Reshaping a minibinder against a MarR family regulator

An arginine projects from a helix at the binding site, offering a positive charge among mostly uncharged neighbours. It belongs to the target, a DNA-binding MarR family transcriptional regulator from Halanaerobium.

The target sequence: MGDKINNKIEEKIRNISKYLNEYTKDHLKCYNLTLGRFHVLRVIIESQPVSMGEIHEELHMANSTVTVIVDYLHEAGLVKRKRDTEDRRVVLLEITEKGREIMVSLIKKRQDFMEKALLDMEDSAEELSQLLEKLLDKIEEIY

The starting minibinder, 66 residues long: MSEEDREIVERLGQEELDIARSIVDEALEAGTATPEEVLEFLEYMGKLAGNMPGAMRIYEEYLRRR

Here is the predicted structure of the unmutated complex.
Amino acid sequence: MGDKINNKIEEKIRNISKYLNEYTKDHLKCYNLTLGRFHVLRVIIESQPVSMGEIHEELHMANSTVTVIVDYLHEAGLVKRKRDTEDRRVVLLEITEKGREIMVSLIKKRQDFMEKALLDMEDSAEELSQLLEKLLDKIEEIY
Amino acid sequence: MSEEDREIVERLGQEELDIARSIVDEALEAGTATPEEVLEFLEYMGKLAGNMPGAMRIYEEYLRRR
């Protein structure tokens, strides 16, 4: 019987995550970002400074396709290219301030969405946060 | 396996496949990447998504639109 409650919890977390991701997806249009462009931008943020070859390797994406997406991000002012290294004409990529601001804005939109969903949950929202933290701690311990 | 279980499995990795479709669409629009390169990418994404049939449907669609 406890297993049915555990299955419902897993299902609800999975569905909540799905709606948060859909909400973010819907707001990418505001910044002329496709899912693919957003994905590459996140890889750059996480791994910067990062080369074109490293993006190709990490994503298994054709170099020509990586180039097209990175060219778009650069033209839009979201990423910058940095110097050739001494060894080769390796292009290193980093996020710009404009790119960072867009990512922060998208995060804030997700947070605002969650805040609206929690509006009538006052003290329950704080208790929920504590329970989720405890669950996360347990998952990390078992993992 | 129940019908409910099959439906759950068929919807796995939709986030990954949505990303994959977006990247393949961009490659198609730009006229970059060979069909072999696109297939290699989609095989990777299908494994990541746990949904190889979904990834192969994206590939078949790409071949038709090419």

Every structure and outcome here comes from computer prediction, with nothing measured at the bench. Each step changes binder residues in the incumbent, the best design so far.

Step 1 puts valine in place of Ile23, which rests on the target's Gly36 and Met61, and asparagine in place of Thr32, which meets its Ser64. Does this bring stronger predicted binding than the incumbent's? No, the two are about level, and the start stays. Val23 keeps only Met61, and Asn32 just grazes Ser64, so the lost packing seems to matter little.

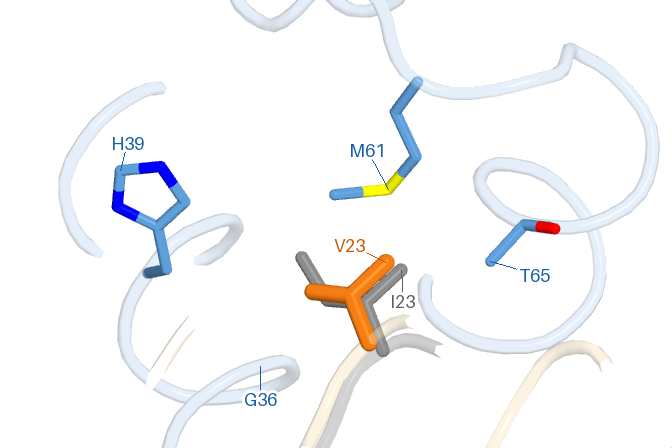
Valine (orange) in place of Ile23 (gray), with the target's Gly36, His39, Met61 and Thr65 in blue. In every panel, a dashed line is a polar contact in that particular model; the discussion ignores those that don't recur across predictions.

Step 2 puts proline in place of Glu16, which has no lasting target contact, and again valine in place of Ile23. Is that a predicted gain, loss or wash? A large gain, and this becomes the incumbent. Pro16 also makes no lasting contact and Val23 keeps the target's Met61, but the binder shifts. Its Asp5 reaches the target's Ile45 and Arg100, and its Ile8 the target's Met103, while its Ser22 loses a hydrogen bond to the target's Thr34. Proline suits the start of a helix and may set the second helix's position, though it is never tested alone.

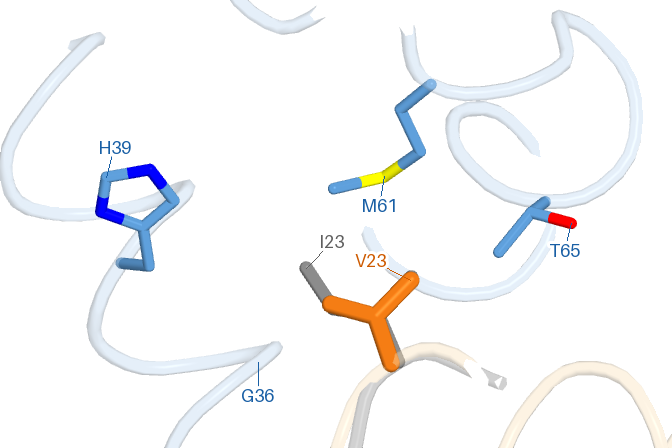
Valine in place of Ile23, near the target's Gly36, His39, Met61 and Thr65.

Step 3 puts glutamine in place of Glu7, which brushes the target's Ile107, and phenylalanine in place of Tyr44, which lies against its Leu59 and His60. What happens to modelled binding? It is roughly unchanged, and the incumbent stays. Gln7 makes no stable contact and Phe44 keeps both partners, suggesting that the ring serves without its hydroxyl.

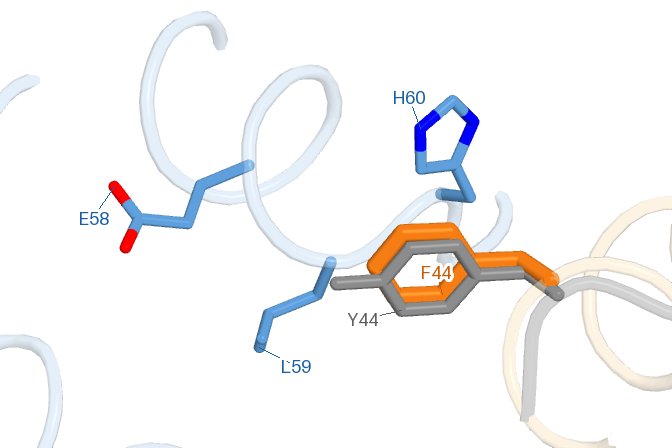
Phenylalanine in place of Tyr44, beside the target's Glu58, Leu59 and His60.

Step 4 puts histidine in place of Asp5, which touches the target's Ile45 and forms a salt bridge with its Arg100, and valine in place of Phe41, which covers its His60 and Met61. Is this variant predicted to bind more strongly? No, it appears far weaker and is dropped. His5 loses the salt bridge and Val41 loses Met61. Either the missing charge or the smaller side chain could be responsible.

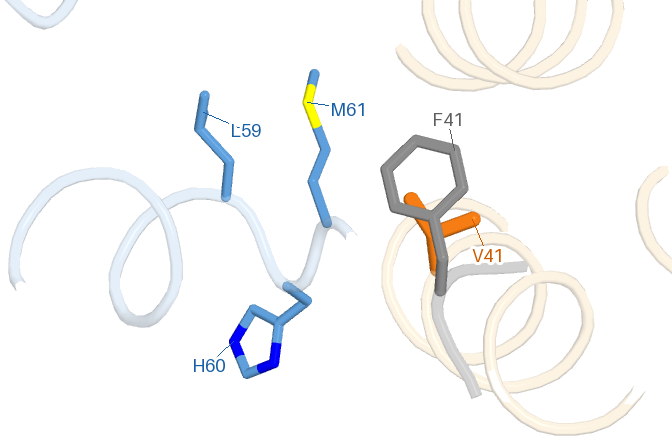
Valine in place of Phe41, with the target's Leu59, His60 and Met61.

Step 5 puts aspartate in place of Glu26 and phenylalanine in place of Tyr44. Glu26 forms a salt bridge with the target's Arg37, hydrogen bonds to its Thr34 and leans on its Ile69. What is the predicted consequence? Reduced binding, so neither change is kept. Phe44 preserves the tyrosine's contacts, whereas Asp26 holds only Thr34. Aspartate has the same charge but is one carbon shorter, probably too short to reach Arg37.

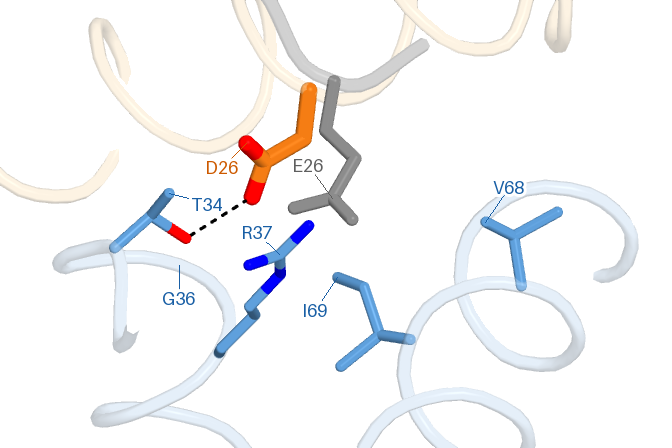
Aspartate in place of Glu26, among the target's Thr34, Arg37 and Ile69.

Step 6 puts tyrosine in place of Ser22, which hydrogen bonds to the target's backbone at Leu35 and Gly36, and histidine in place of Ala33, a loop residue whose backbone bonds to the target's Ser64. Does stronger predicted binding result? No, it weakens greatly, and the incumbent stands. The variant cannot be placed reliably, so its contacts are unknown. A ring may not fit where serine sits so close to the backbone, though His33 could also contribute.

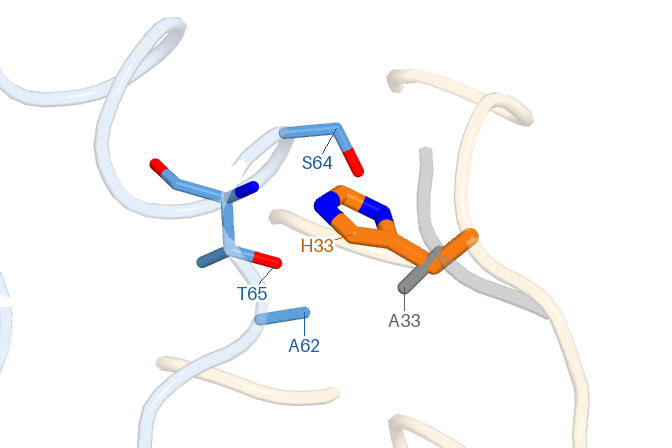
Histidine in place of Ala33, near the target's Ala62, Ser64 and Thr65.

Step 7 alters two loops, with tyrosine in place of Gln14, which contacts the target's Asn21, Leu35 and Phe38, and leucine in place of Thr32, which meets its Ser64 and hydrogen bonds to its Thr65. Gain, loss or wash in the prediction? A wash, and neither is adopted. Tyr14 adds the target's Thr24 and a bond to its Lys25 backbone, while Leu32 gives up the Thr65 bond. Gains and losses may cancel.

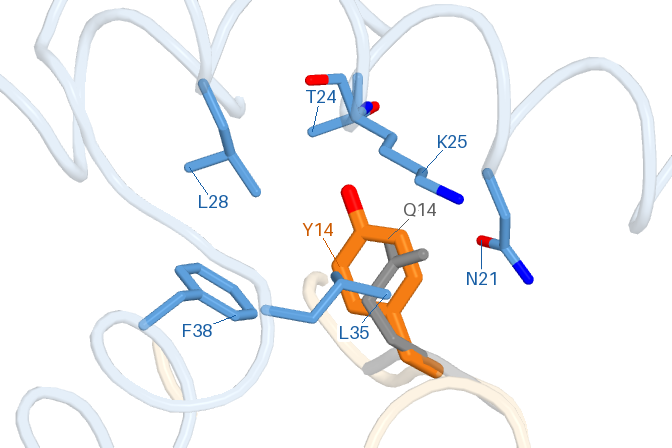
Tyrosine in place of Gln14, with the target's Asn21, Thr24, Lys25, Leu35 and Phe38.

Step 8 puts leucine in place of Asp5, the partner of the target's Ile45 and Arg100, and glutamine in place of Ala27, which scarcely reaches its Thr65. What happens to computed binding? It improves, and both changes enter the incumbent. Leu5 trades the salt bridge for a seat among the target's Ile45, Ile95, Arg100 and Met103, and Gln27 hydrogen bonds to Thr65. The binder's Arg6 also picks up the target's Glu46. Covering a largely nonpolar patch and reaching a polar partner may both help.

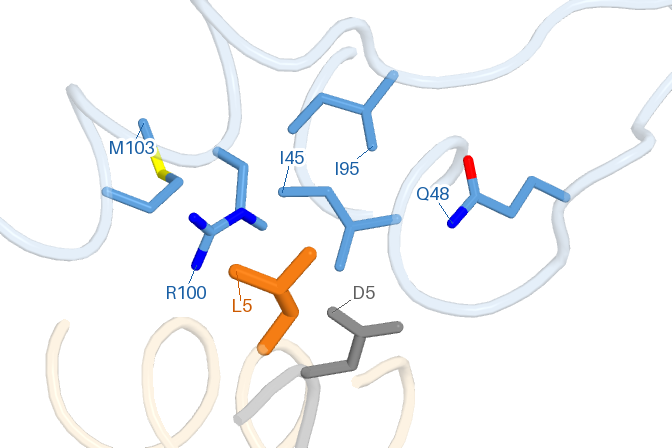
Leucine in place of Asp5, among the target's Ile45, Ile95, Arg100 and Met103.

Step 9 puts tyrosine in place of Arg11, which touches the target's Ile107 and bonds through its backbone to the target's Arg110, and phenylalanine in place of Gln14, now against the target's Asn21 and Leu35. Is this variant predicted to bind more strongly? No, it appears weaker and is set aside. Tyr11 lies against Ile107 and Arg110 without the hydrogen bond, while Phe14 spreads over more of the target. The lost bond may matter, but the contacts give no clear explanation.

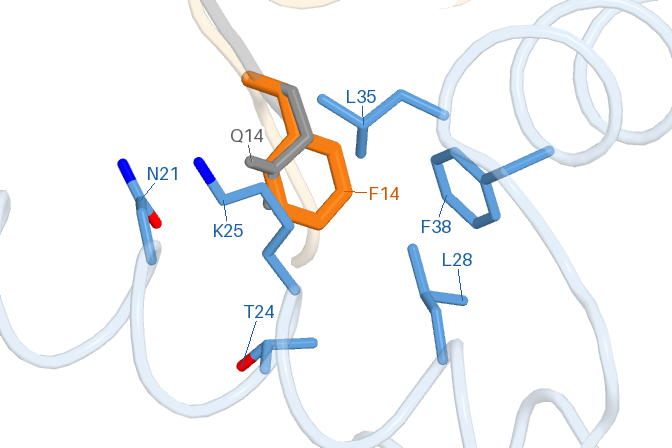
Phenylalanine in place of Gln14, with the target's Asn21, Thr24, Lys25, Leu28, Leu35 and Phe38.

Step 10 puts tryptophan in place of Ile19, which rests on the target's His39, and methionine in place of Ser22, the partner of its Leu35 and Gly36 backbone. What is the expected effect on binding? A large reduction, so the incumbent remains. No trustworthy arrangement of the complex emerges. Both changes add bulk to the second helix, and methionine lacks serine's hydroxyl, so crowding and lost hydrogen bonds are plausible causes.

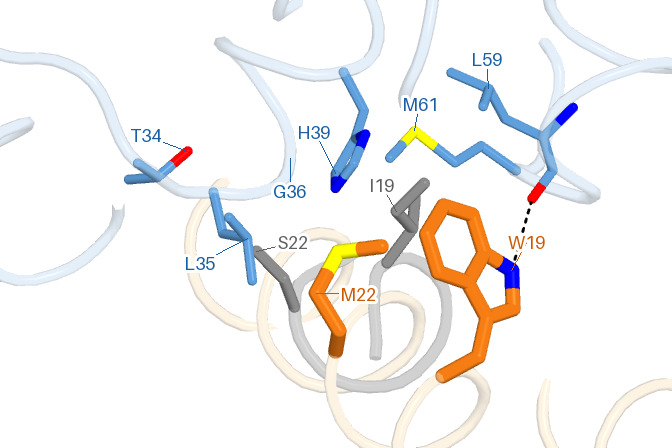
Methionine in place of Ser22 and tryptophan in place of Ile19, near the target's Leu35, Gly36 and His39.

Step 11 puts proline in place of Gly13, a loop residue that skims the target's Asn21, and aspartate in place of the backbone-binding Ser22. Does this bring stronger modelled binding than the incumbent's? No, it is much weaker, and both are discarded. Pro13 meets the target's Asn21, Thr24 and Arg42, while the binder's Gln14 leaves its earlier partners. Asp22 bonds to the target's Leu35 but no longer to its Gly36. A stiffened loop or a confined charge could explain the drop.

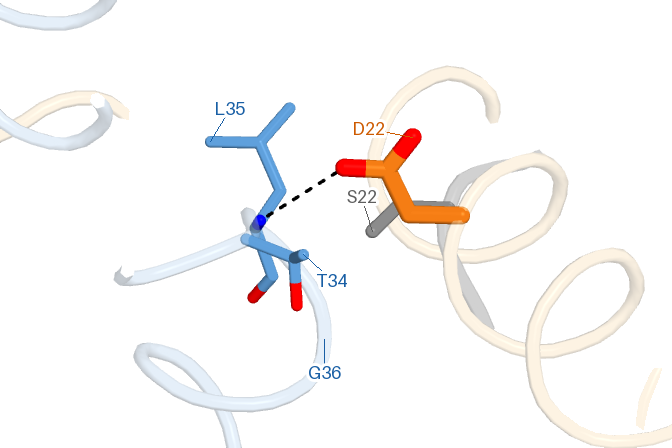
Aspartate in place of Ser22, beside the target's Thr34, Leu35 and Gly36.

Step 12 puts lysine in place of Arg6, which bonds to the target's Glu46 backbone, and tryptophan in place of Val9, which sits against its Arg42, Ile45 and Glu46. Is the computed result a gain, loss or wash? A loss, leaving the incumbent in place. Lys6 holds nothing steadily, and Trp9 reaches the target's Phe38 and Met103 and bonds to Glu46 but leaves Ile45. The added contacts apparently do not repay what the first helix gives up.

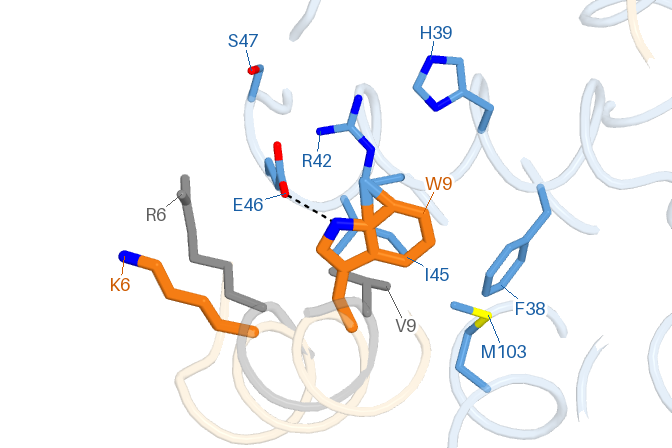
Tryptophan in place of Val9 and lysine in place of Arg6, with the target's Phe38, Arg42, Ile45, Glu46 and Met103.

Step 13 alters the third helix, with aspartate in place of Glu37, which touches the target's Ala62, and valine in place of Phe41, which lies on its His60. What happens to predicted binding? It gets much weaker, and the pair is dropped. Asp37 keeps Ala62, but Val41 hardly reaches the target. Together with step 4, this hints that the large ring matters, although neither step isolates it.

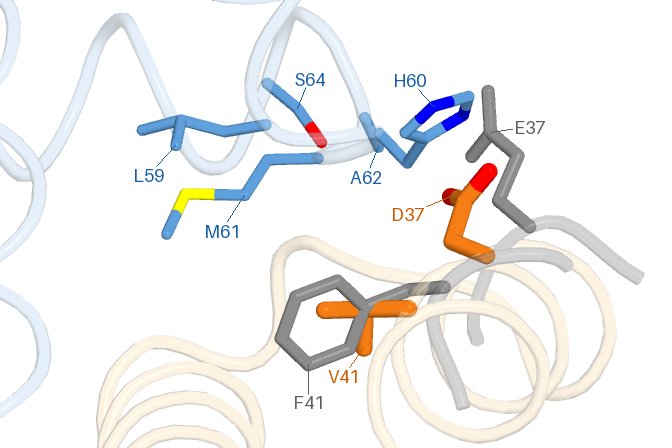
Valine in place of Phe41 and aspartate in place of Glu37, near the target's Leu59, His60, Met61 and Ala62.

Step 14 puts leucine in place of Arg11, the contact for the target's Ile107 and Arg110, and tryptophan in place of Ser22, tucked against its Leu35 and Gly36. Is this variant predicted to bind more strongly? No, it appears far weaker and is not kept. Its position on the target is uncertain, as with tyrosine and methionine at position 22. The pattern suggests too little room there, whatever Leu11 contributes.

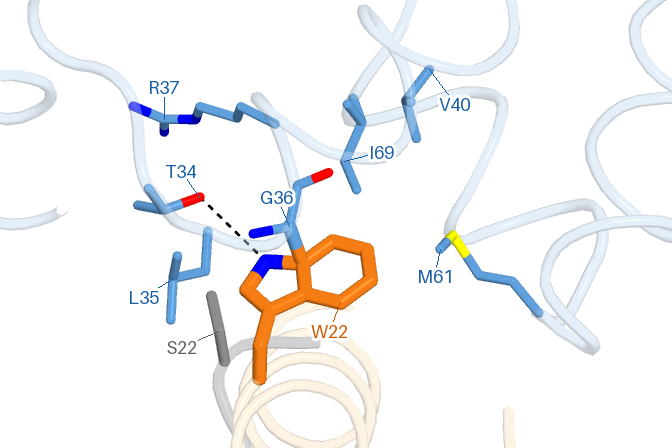
Tryptophan in place of Ser22, among the target's Thr34, Leu35, Gly36 and Arg37.

Step 15 puts lysine in place of Leu5, seated in the patch around the target's Ile45, and aspartate in place of Glu26, the partner of its Arg37. What is the modelled consequence? Greatly reduced binding, so the incumbent holds. Lys5 retains only Ile45, and Asp26 only the bond to the target's Thr34. A positive charge near the target's Arg100 may compound the cost of the shortened acid.

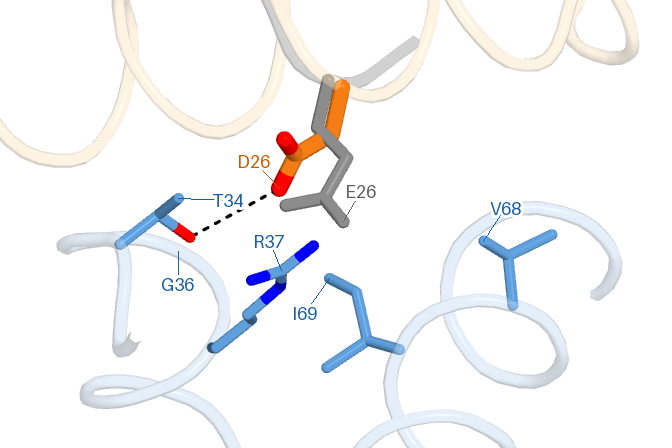
Aspartate in place of Glu26, with the target's Thr34, Arg37 and Ile69.

Step 16 again puts aspartate in place of the salt-bridging Glu26, now with threonine in place of Ala33, whose backbone bonds to the target's Ser64. Does stronger predicted binding follow? No, it falls sharply, and neither change survives. Both new residues make only glancing contact, and the binder's Ala30 leaves the target's Val68. Branched threonine may disturb the loop, adding to the loss of the salt bridge.

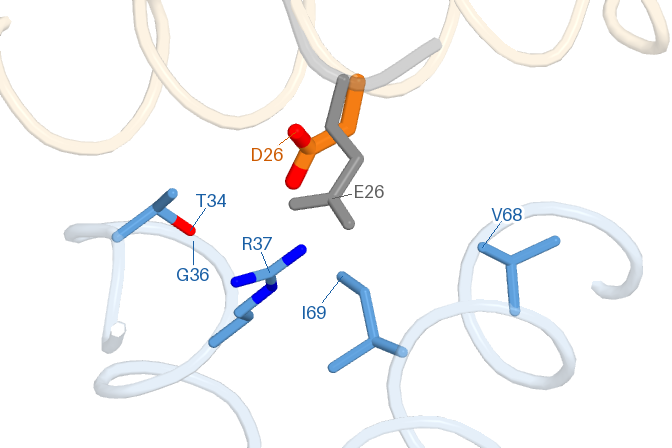
Aspartate in place of Glu26, near the target's Thr34, Gly36, Arg37, Val68 and Ile69.

Step 17 puts glutamine in place of Leu5, which touches the target's Ile45, Ile95, Arg100 and Met103, and tyrosine in place of Glu26, which holds its Thr34, Arg37 and Ile69. A predicted gain, loss or wash? A large loss, and the incumbent stays. There is no dependable structure to inspect, but removing a nonpolar anchor and a negative charge together could loosen both helices from the target.

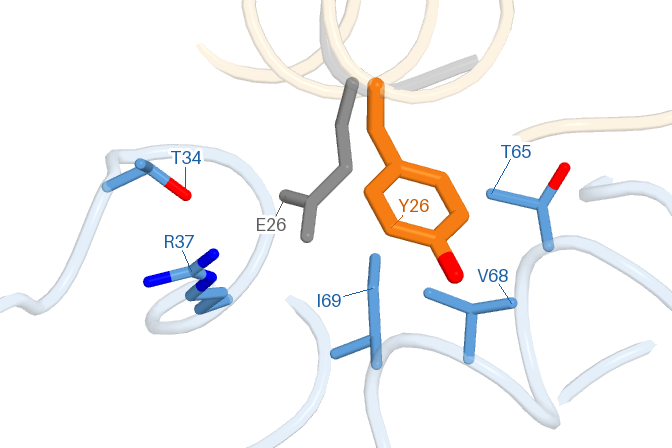
Tyrosine in place of Glu26, laid onto the earlier design's pose, with the target's Thr34, Arg37, Thr65, Val68 and Ile69.

Step 18 puts alanine in place of Val9, which meets the target's Arg42, Ile45 and Glu46, and glutamine in place of Glu26, paired with its Arg37. What happens to expected binding? It becomes far weaker, and the variant is dropped. Again the binder's placement is unresolved. Glutamine has glutamate's length without its charge, which suggests that reach alone is insufficient, though the smaller Ala9 may share the blame.

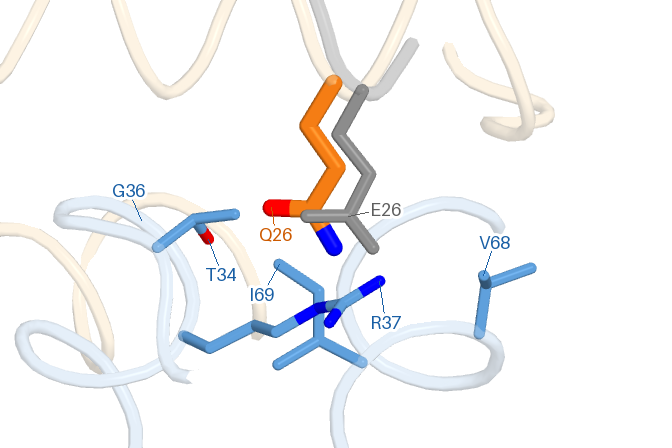
Glutamine in place of Glu26, laid onto the earlier design's pose, with the target's Thr34, Arg37 and Ile69.

The best design overall comes from step 8. It carries Leu5, Pro16, Val23 and Gln27, and is predicted to bind far better than the start, with a confidently modelled interface.

Its sequence: MSEELREIVERLGQEPLDIARSVVDEQLEAGTATPEEVLEFLEYMGKLAGNMPGAMRIYEEYLRRR

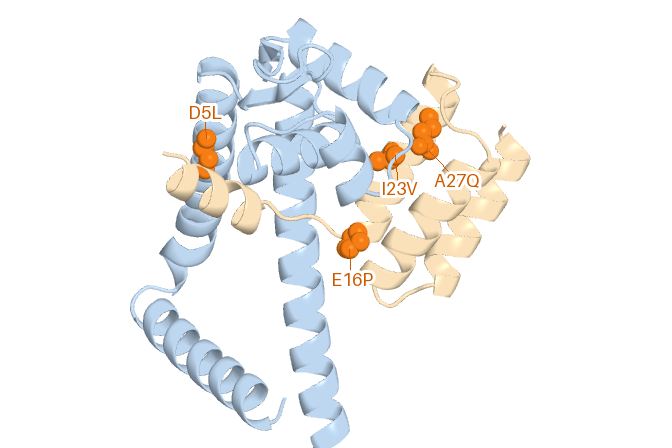
The whole final complex, with the target pale blue, the binder pale orange and the side chains that differ from the start as orange spheres.

Against this target, the predictions favor a first helix with a nonpolar face, where the binder's Leu5, Ile8, Val9 and Leu12 cover the surface around the target's Phe38, Ile45, Met103 and Ile107, flanked by the binder's Arg6 and Arg11. On the second helix they favor a small hydroxyl side chain at 22 for the target's Leu35 and Gly36 backbone, and glutamate at 26, with the length and charge to reach its Arg37. Pro16 with Val23, and Gln27 with Leu5, are favored as pairs. On the third helix they favor aromatic rings at 41 and 44 beside the target's His60.

Although every change comes with a companion, the predictions consistently disfavor designs with bulk or charge at binder position 22, a shorter or neutral residue at 26, or valine at 41. They also offer no reward for the designs with larger rings at 9, 11 or 14, even when those rings touch more of the target.